# A nanobody against a DUF6455 domain-containing protein

Our target is a DUF6455 domain-containing protein from Rhodobacterales.

Target sequence: MEDHGNLSMHFWLAQGMARTIGVNVNQALNEGQIGRGEFSELIARCCHCDRSDTCMTWMGQQVSGAEALPGWCALKDRFEALRELA

Starting nanobody, numbered sequentially along the chain: QVQLQESGGGLVQAGGSLRLSCAASGQTSIIAPMGWFRQAPGKEREFVALIFLSDGSTYYADSVQGRFTISRDNAETTVYLQMNSLKPEDTAVYYCAAVPDLFLVPSPRLFYWGQGTQVTVSS

This is the structural model for those sequences.
């Protein structure tokens, strides 16, 4: 899948992955728990990930949310850290 | 609340084509993308295709790239999946999915799902 320049998809993927573990990115930005520059860098990491199919499939399987992001997700550590602050 | 109604499933021979439709109703203004997932017998539900309603951007799973086309009706909250060059391994229940704009709305759900439509591809 070659969608490196599509910010809409990767912006959505990042938010969807965060929401599956209970993190609201908009709220975290508004409360200063993550800066806009850092969030932009996370989106850039997501754009370089070739796992969009796997990411979409995984999210579609999560009925009531998840306790952790998969190990292959580049955003795992940062989003799980945001969850701890919330 | 978003409700999804799929249609267009059926039995088709390998190499054939089908067109699926999914109409959304209810609070459709909160939907950011719509798309399709599928679940073959004994397998996990998997991603097929997605379209963003704001700009029409489309994304496909590798297994269907070049054979399936997702599209939308600009006047209605309806998406279509044109499935060409169908193979027996495309046999599955196809689920329409809608995802709220997660940035703008608090949502208790990540996905709203239809009830599914069966697609069977015989050899």
């Amino acid at each position: 899948m070659e969608d490196h320049g599509n910010l809409s998809m990767h912006f959505w993927l990042a938010q969807g992955m965060a929401r599956t573990i209970g993190v609201n990115v908009n709220q975290a930005l508004n409360e200063g728990q993550i800066g806009r520059g850092e969030f932009s860098e996370l989106i850039a990491r997501c754009c370089h990930c070739d796992r969009s199919d796997t990411c979409m499939t995984w999210m579609g399987q999560q009925v009531s949310g998840a306790e952790a992001l998969p190990g292959w997700c580049a955003l795992k550590d940062r989003f799980e850290a945001l969850r701890e602050l919330a | 609340q978003v409700q999804l109604q799929e249609s267009g499933g059926g039995l088709v021979q390998a190499g054939g084509s089908l067109r699926l439709s999914c109409a959304a109703s209810g609070q459709t203004s909160i939907i950011a993308p719509m798309g399709w997932f599928r679940q073959a017998p004994g397998k996990e539900r998997e991603f097929v295709a997605l379209i963003f309603l704001s700009d029409g951007s489309t994304y496909y799973a590798d297994s269907v790239q070049g054979r399936f086309t997702i599209s939308r009706d600009n006047a209605e909250t309806t998406v279509y999946l044109q499935m060409n060059s169908l193979k027996p391994e495309d046999t599955a229940v196809y689920y329409c999915a809608a995802v709220p704009d997660l940035f703008l709305v608090p949502s208790p759900r990540l996905f709203y799902w239809g009830q599914g439509t069966q697609v069977t591809v015989s050899s």

Every structure and every verdict on binding here comes from computation, and none from experiment.

## CDR3 and the edge of CDR2

We begin with F103L and F111M, both in the binder's CDR3. F103 lies against target F11, Q15 and N26, its backbone hydrogen-bonding to Q15 and N26, while F111 rests on target M59 and G60. With these edits installed, the model predicts a weaker binder than the starting design, which remains our reference. The new side chains reach the same partners, but the hydrogen bonds at 103 disappear. Aromatic rings may fill these sites better, though we cannot tell which edit matters.

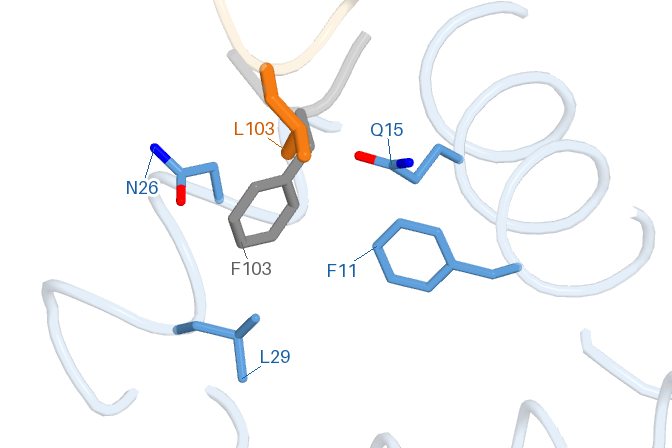
F103L beside target F11, Q15, N26 and L29, with the old side chain in gray, the new one in orange and target residues in blue. Dashes in these pictures mark polar contacts in a single prediction; the discussion ignores those that don't recur across predictions.

Now take V105T, in CDR3, where the valine only grazes target R19. This variant is probably indistinguishable from the reference in predicted binding, and we keep valine. T105 hydrogen-bonds to R19 through its backbone, which needs no particular side chain, so the added hydroxyl seems to offer little.

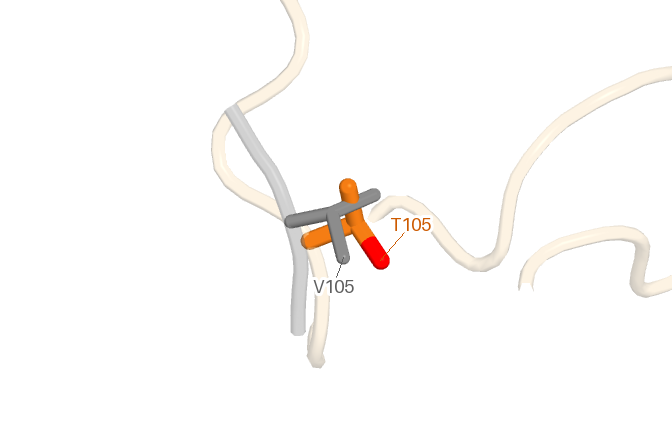
V105T, with no target residue near enough to be drawn.

Over in CDR2, D55S replaces an aspartate that just brushes target S8. The computed effect on complex formation is essentially nil, and the reference stands. The serine finds no lasting partner, suggesting that this position lies outside the working interface.

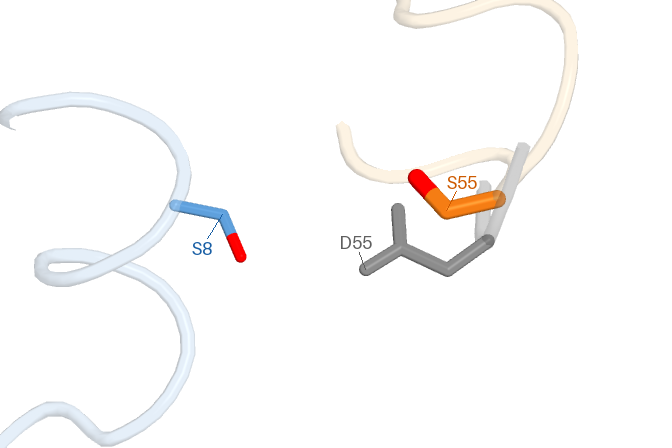
D55S near target S8.

P106T and P108N remove two CDR3 prolines. P106 skims target R19, and P108 has no consistent contact. The predicted binding is about unchanged, so neither edit is kept. Both new residues lightly touch R19, T106 also brushes target N24, and binder F103 loses its backbone hydrogen bonds. Those bonds alone, it seems, do not decide the outcome.

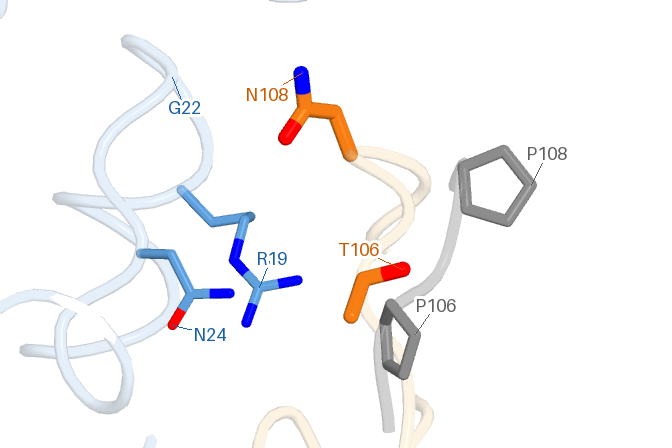
P106T and P108N with target R19, G22 and N24.

## Around target W12 and R19

V99M changes a CDR3 valine that sits against target W12. After this edit, we expect a large gain in affinity, and the variant becomes the reference. M99 still lies on W12, and the backbone of neighboring P100 now hydrogen-bonds to that tryptophan, although a few packing contacts elsewhere drop out. The longer, flexible methionine plausibly fits the broad indole ring more closely and settles the loop. From here we carry M99 forward.

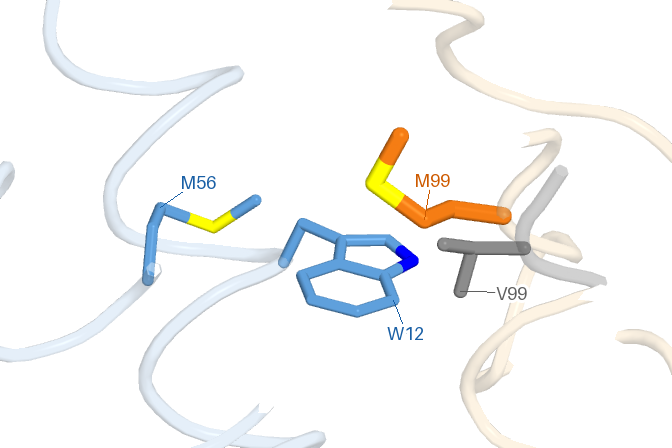
V99M with target W12 and M56.

Next come Y59D in CDR2 and L110P in CDR3. In the reference, Y59 contacts target M9 and S52 and hydrogen-bonds to target D53, while L110 covers target G16, R19 and M59. With this pair in place, the binder is predicted to be inferior. D59 keeps M9 and hydrogen-bonds to S52, but brings a negative charge close to D53. P110 gives up the leucine's partners for W12. Either charge repulsion or the altered loop packing could be responsible.

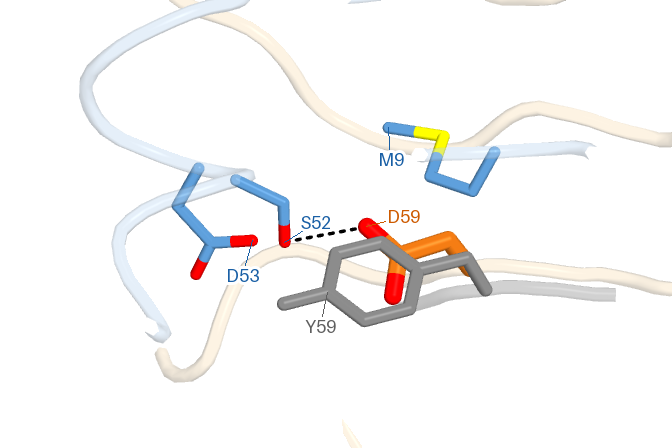
Y59D with target M9, S52 and D53.

Consider L102H with V105E, both in CDR3. L102 leans on target W12 and Q15, with a backbone hydrogen bond to R19, which V105 only brushes. The modelled complex is probably looser than the reference. H102 keeps the packing but loses the hydrogen bond, and binder F103 loses its hold on target N26 and L29. E105 hardly reaches R19, so its opposite charge appears to bring no useful salt bridge.

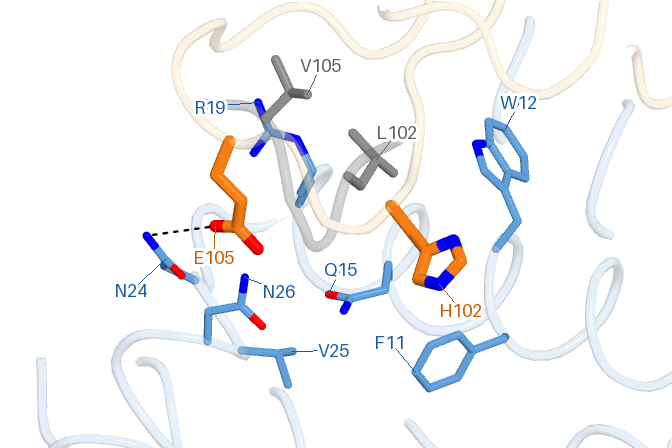
L102H and V105E among target residues including W12, Q15, R19 and N26.

In CDR1, A32D replaces an alanine at the fringe of target W12. The predicted consequence for binding is a loss. The aspartate touches W12 just as lightly, and the contacts explain little. One possibility is the cost of placing an unpaired charge beside a nonpolar patch.

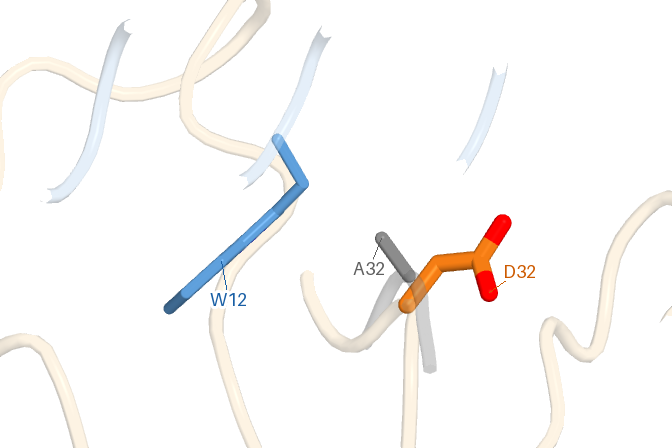
A32D next to target W12.

F111N alters the CDR3 ring that, in our current reference, spans target W12, M56, M59 and G60. The computed verdict is much weaker binding. N111 retains only a glancing contact with M59, and neighboring L110 lets go of that methionine too. Because this is a single edit, the inference is fairly direct: a small polar amide cannot replace a large ring on this hydrophobic surface.

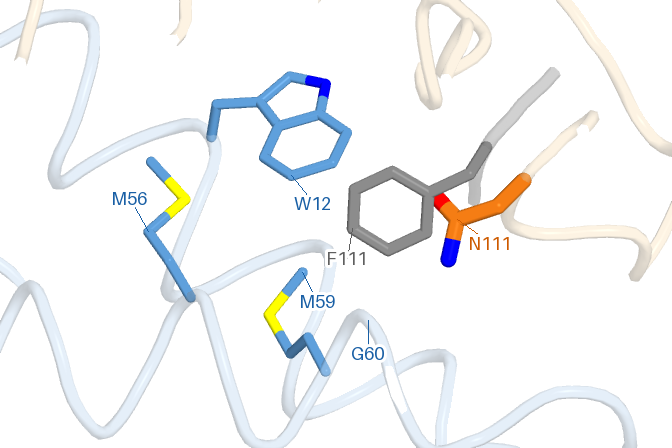
F111N with target W12, M56, M59 and G60.

P33Y in CDR1 and L102W in CDR3 enlarge two residues that touch target W12. L102 also contacts Q15 and hydrogen-bonds to R19. After these edits, predicted affinity falls below the reference. Y33 stays on W12 and hydrogen-bonds to the target backbone at S8 and M9, while W102 spreads over W12, Q15, G16 and R19 but loses the hydrogen bond. Meanwhile, binder L50 and F52 leave M9, and F52 leaves W12. The added bulk may displace packing that was already useful.

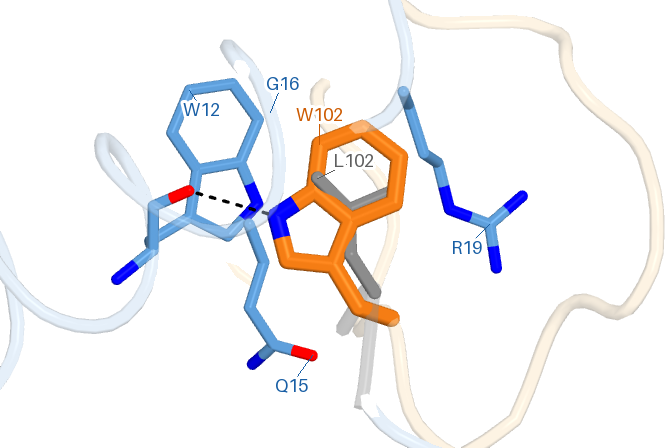
L102W with target W12, Q15, G16 and R19.

## CDR2 and the 102–103 stretch of CDR3

S57N changes a CDR2 serine that lightly touches target S8. With asparagine installed, the model gives an equivalent binder, and we stay with serine. N57 rests on target G5, and framework E44 gains a hydrogen bond to target Q61. These contacts at the rim seem to add little.

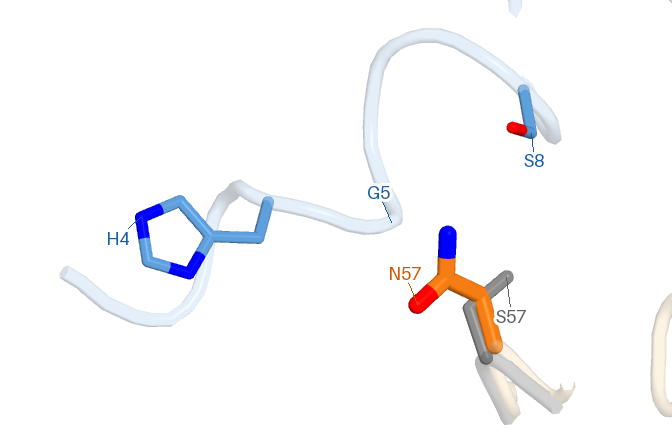
S57N with target H4, G5 and S8.

Now L102S and F103E together. L102 holds target W12, Q15 and R19, and F103 covers target F11, Q15, N26 and L29. This variant is predicted to bind far more loosely than the reference. S102 hydrogen-bonds to Q15 and N26 and touches R19, and E103 hydrogen-bonds to N26. But these positions no longer cover F11, W12 or L29, and binder P100 trades its hydrogen bond with W12 for one with R19. New polar contacts apparently cannot repay the lost hydrophobic burial.

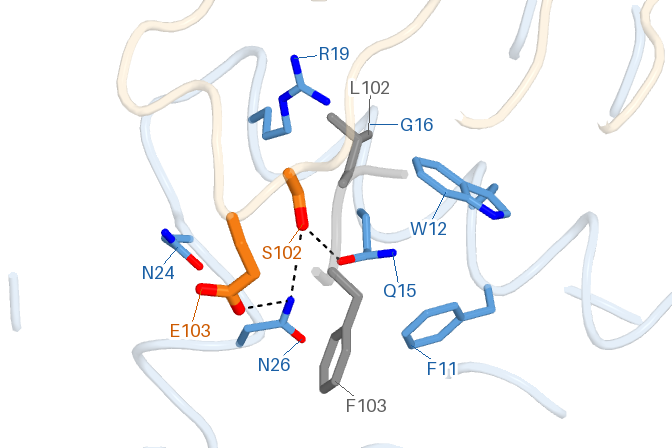
L102S and F103E among target residues including F11, W12, Q15, R19 and N26.

Y59N is also paired with L102S. Recall that Y59 touches target M9, S52 and D53, and L102 touches W12, Q15 and R19. The computed effect on the complex is a loss. N59 keeps only M9, while S102 hydrogen-bonds to Q15 and leaves W12 and R19. Both edits shrink a side chain and make it more polar, so this variant alone cannot separate their effects.

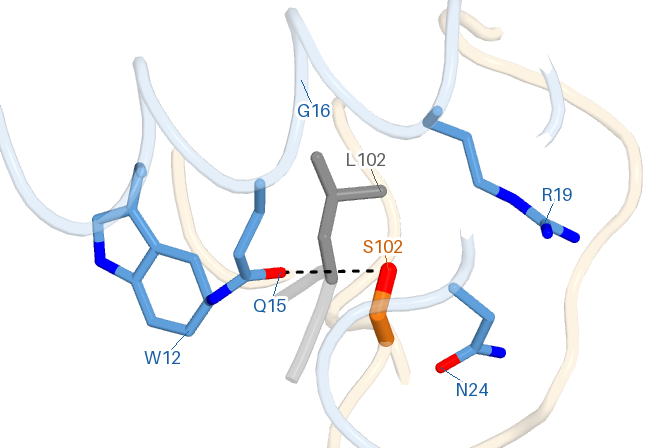
L102S with target W12, Q15, G16, R19 and N24.

Y59W and L110M keep both sites large and mostly nonpolar. The tyrosine meets target M9, S52 and D53, and the leucine meets target G16, R19 and M59. Predicted binding is weakened relative to the reference. W59 shifts to target G5, N6, M9 and H10. M110 keeps the leucine's partners, but binder F111 loses target M56. That lost packing may matter, though either edit could cause it.

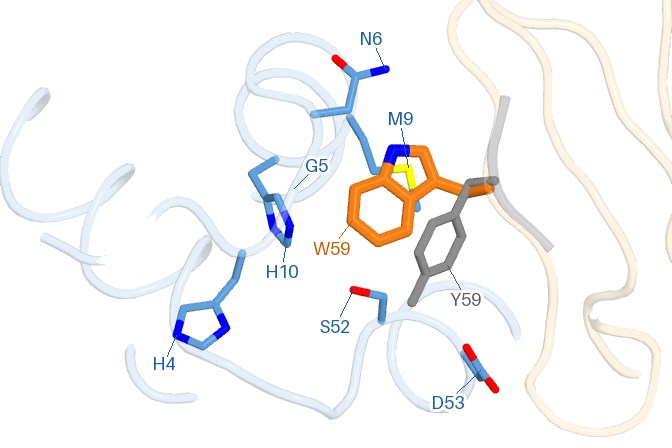
Y59W with target residues including G5, N6, M9, H10 and D53.

Y59F simply removes the hydroxyl from the tyrosine that hydrogen-bonds to target D53 and contacts M9 and S52. After this edit, we expect about the same affinity, and the reference stays. F59 lies on target G5, N6 and M9, with no bond to D53. That hydrogen bond therefore looks dispensable when nonpolar packing remains.

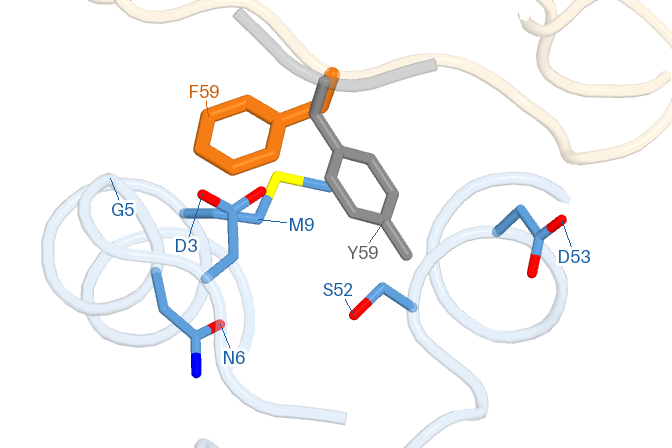
Y59F with target residues including G5, N6, M9, S52 and D53.

Here is L102S by itself, removing the leucine that contacts target W12 and Q15 and hydrogen-bonds to R19. With serine installed, the predicted binder is poorer. S102 again hydrogen-bonds to Q15 but loses W12 and R19, and binder F103 loses its bond to N26. A hydroxyl seems a poor exchange for leucine's packing. This edit could thus account for the decline we saw alongside Y59N, leaving the asparagine's own effect unknown.

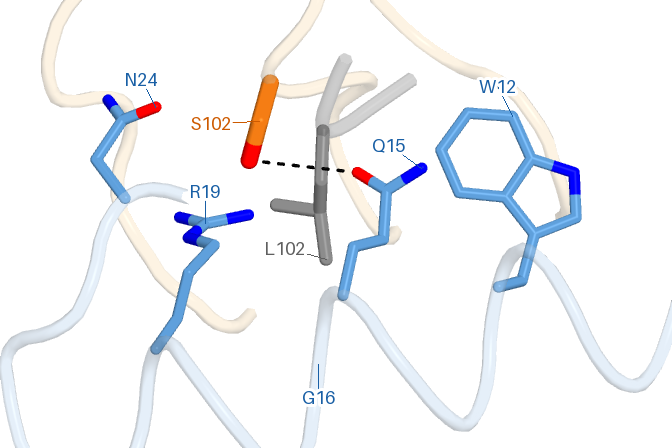
L102S as a single edit, with target W12, Q15, G16, R19 and N24.

F52L changes a CDR2 ring lying over target S8, M9 and W12. In the model, it is probably no different from the reference, so we retain phenylalanine. L52 touches only S8, while binder L102 picks up packing on target R19. The ring at 52 appears less important than its contacts would suggest.

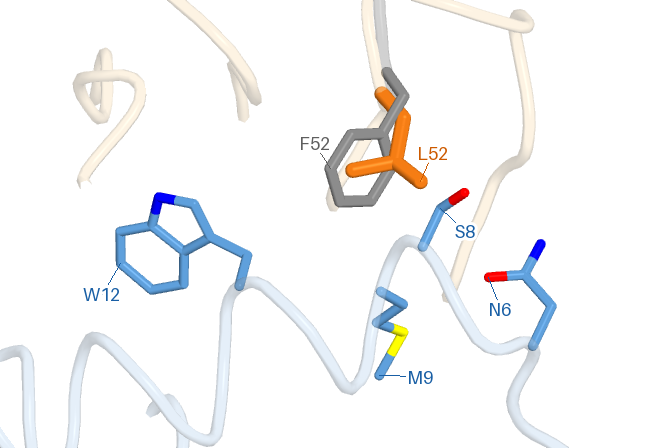
F52L with target N6, S8, M9 and W12.

Take Y59L in CDR2 with S107R in CDR3. Y59 contacts target M9 and S52 and hydrogen-bonds to D53, and the backbone of S107 hydrogen-bonds to target R19. The predicted result is a gain in binding, and this variant becomes the reference. L59 keeps M9 and S52 without the D53 bond, and R107 only grazes R19. In the framework, F37 gains target G60, F47 gains T57, and E44 hydrogen-bonds to Q61, although binder L50 loses M9 and F111 loses W12. A compact leucine may let the framework sit closer, but neither edit was tried alone, so the credit stays with the pair.

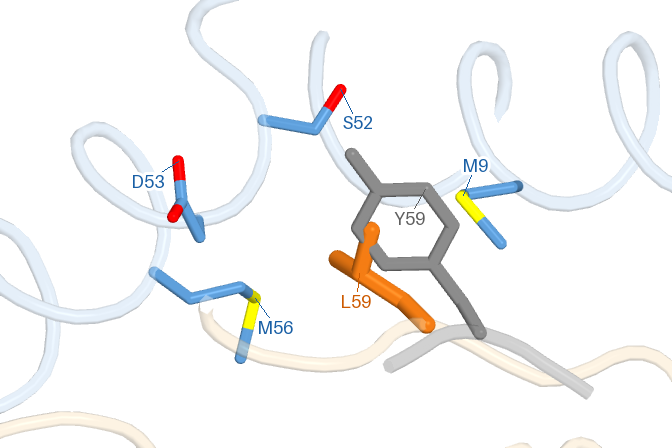
Y59L with target M9, S52, D53 and M56.

## The whole interface

That variant is our best overall. It carries Y59L, V99M and S107R, has a confidently modelled interface, and is predicted to bind far better than the starting nanobody.

Final sequence: QVQLQESGGGLVQAGGSLRLSCAASGQTSIIAPMGWFRQAPGKEREFVALIFLSDGSTLYADSVQGRFTISRDNAETTVYLQMNSLKPEDTAVYYCAAMPDLFLVPRPRLFYWGQGTQVTVSS

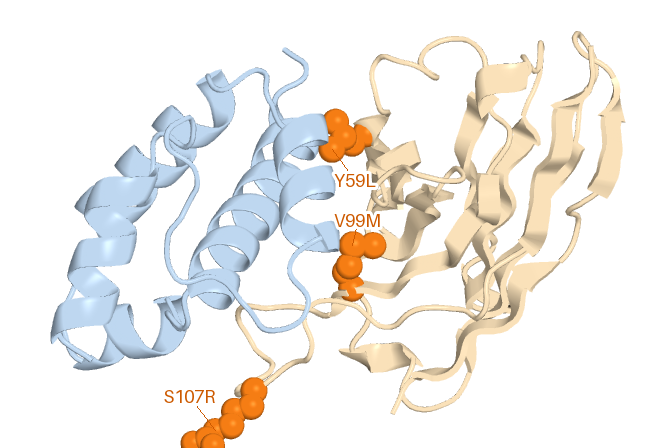
The final complex, with the target in pale blue, the binder in pale orange and the side chains that differ from the start as orange spheres.

So what does this target want? The predictions favor close hydrophobic packing around target W12 and the nearby M56, M59 and G60. The clearest evidence is for methionine at binder position 99, a large nonpolar ring at 111 and leucine at 102. They also support keeping F103 against target F11, Q15, N26 and L29, along with P33 and L110, though these were changed only in pairs.

At binder position 59, a medium-sized nonpolar side chain on target M9 appears sufficient, with the best result coming from leucine together with R107. Framework F37, E44, R45, F47 and W113 cover the target's stretch from D53 to Q61, but were never varied. Binder positions 52, 55, 57, 105, 106 and 108 tolerate the conservative or small polar replacements tried without predicted benefit.

The predictions argue against small polar residues at 102 or 111 and against aspartate at 32. Less certainly, they disfavor acidic residues at 59 or 103 and extra bulk at 33 and 102 together. Above all, they favor keeping this target's nonpolar surface covered over trading that cover for new hydrogen bonds.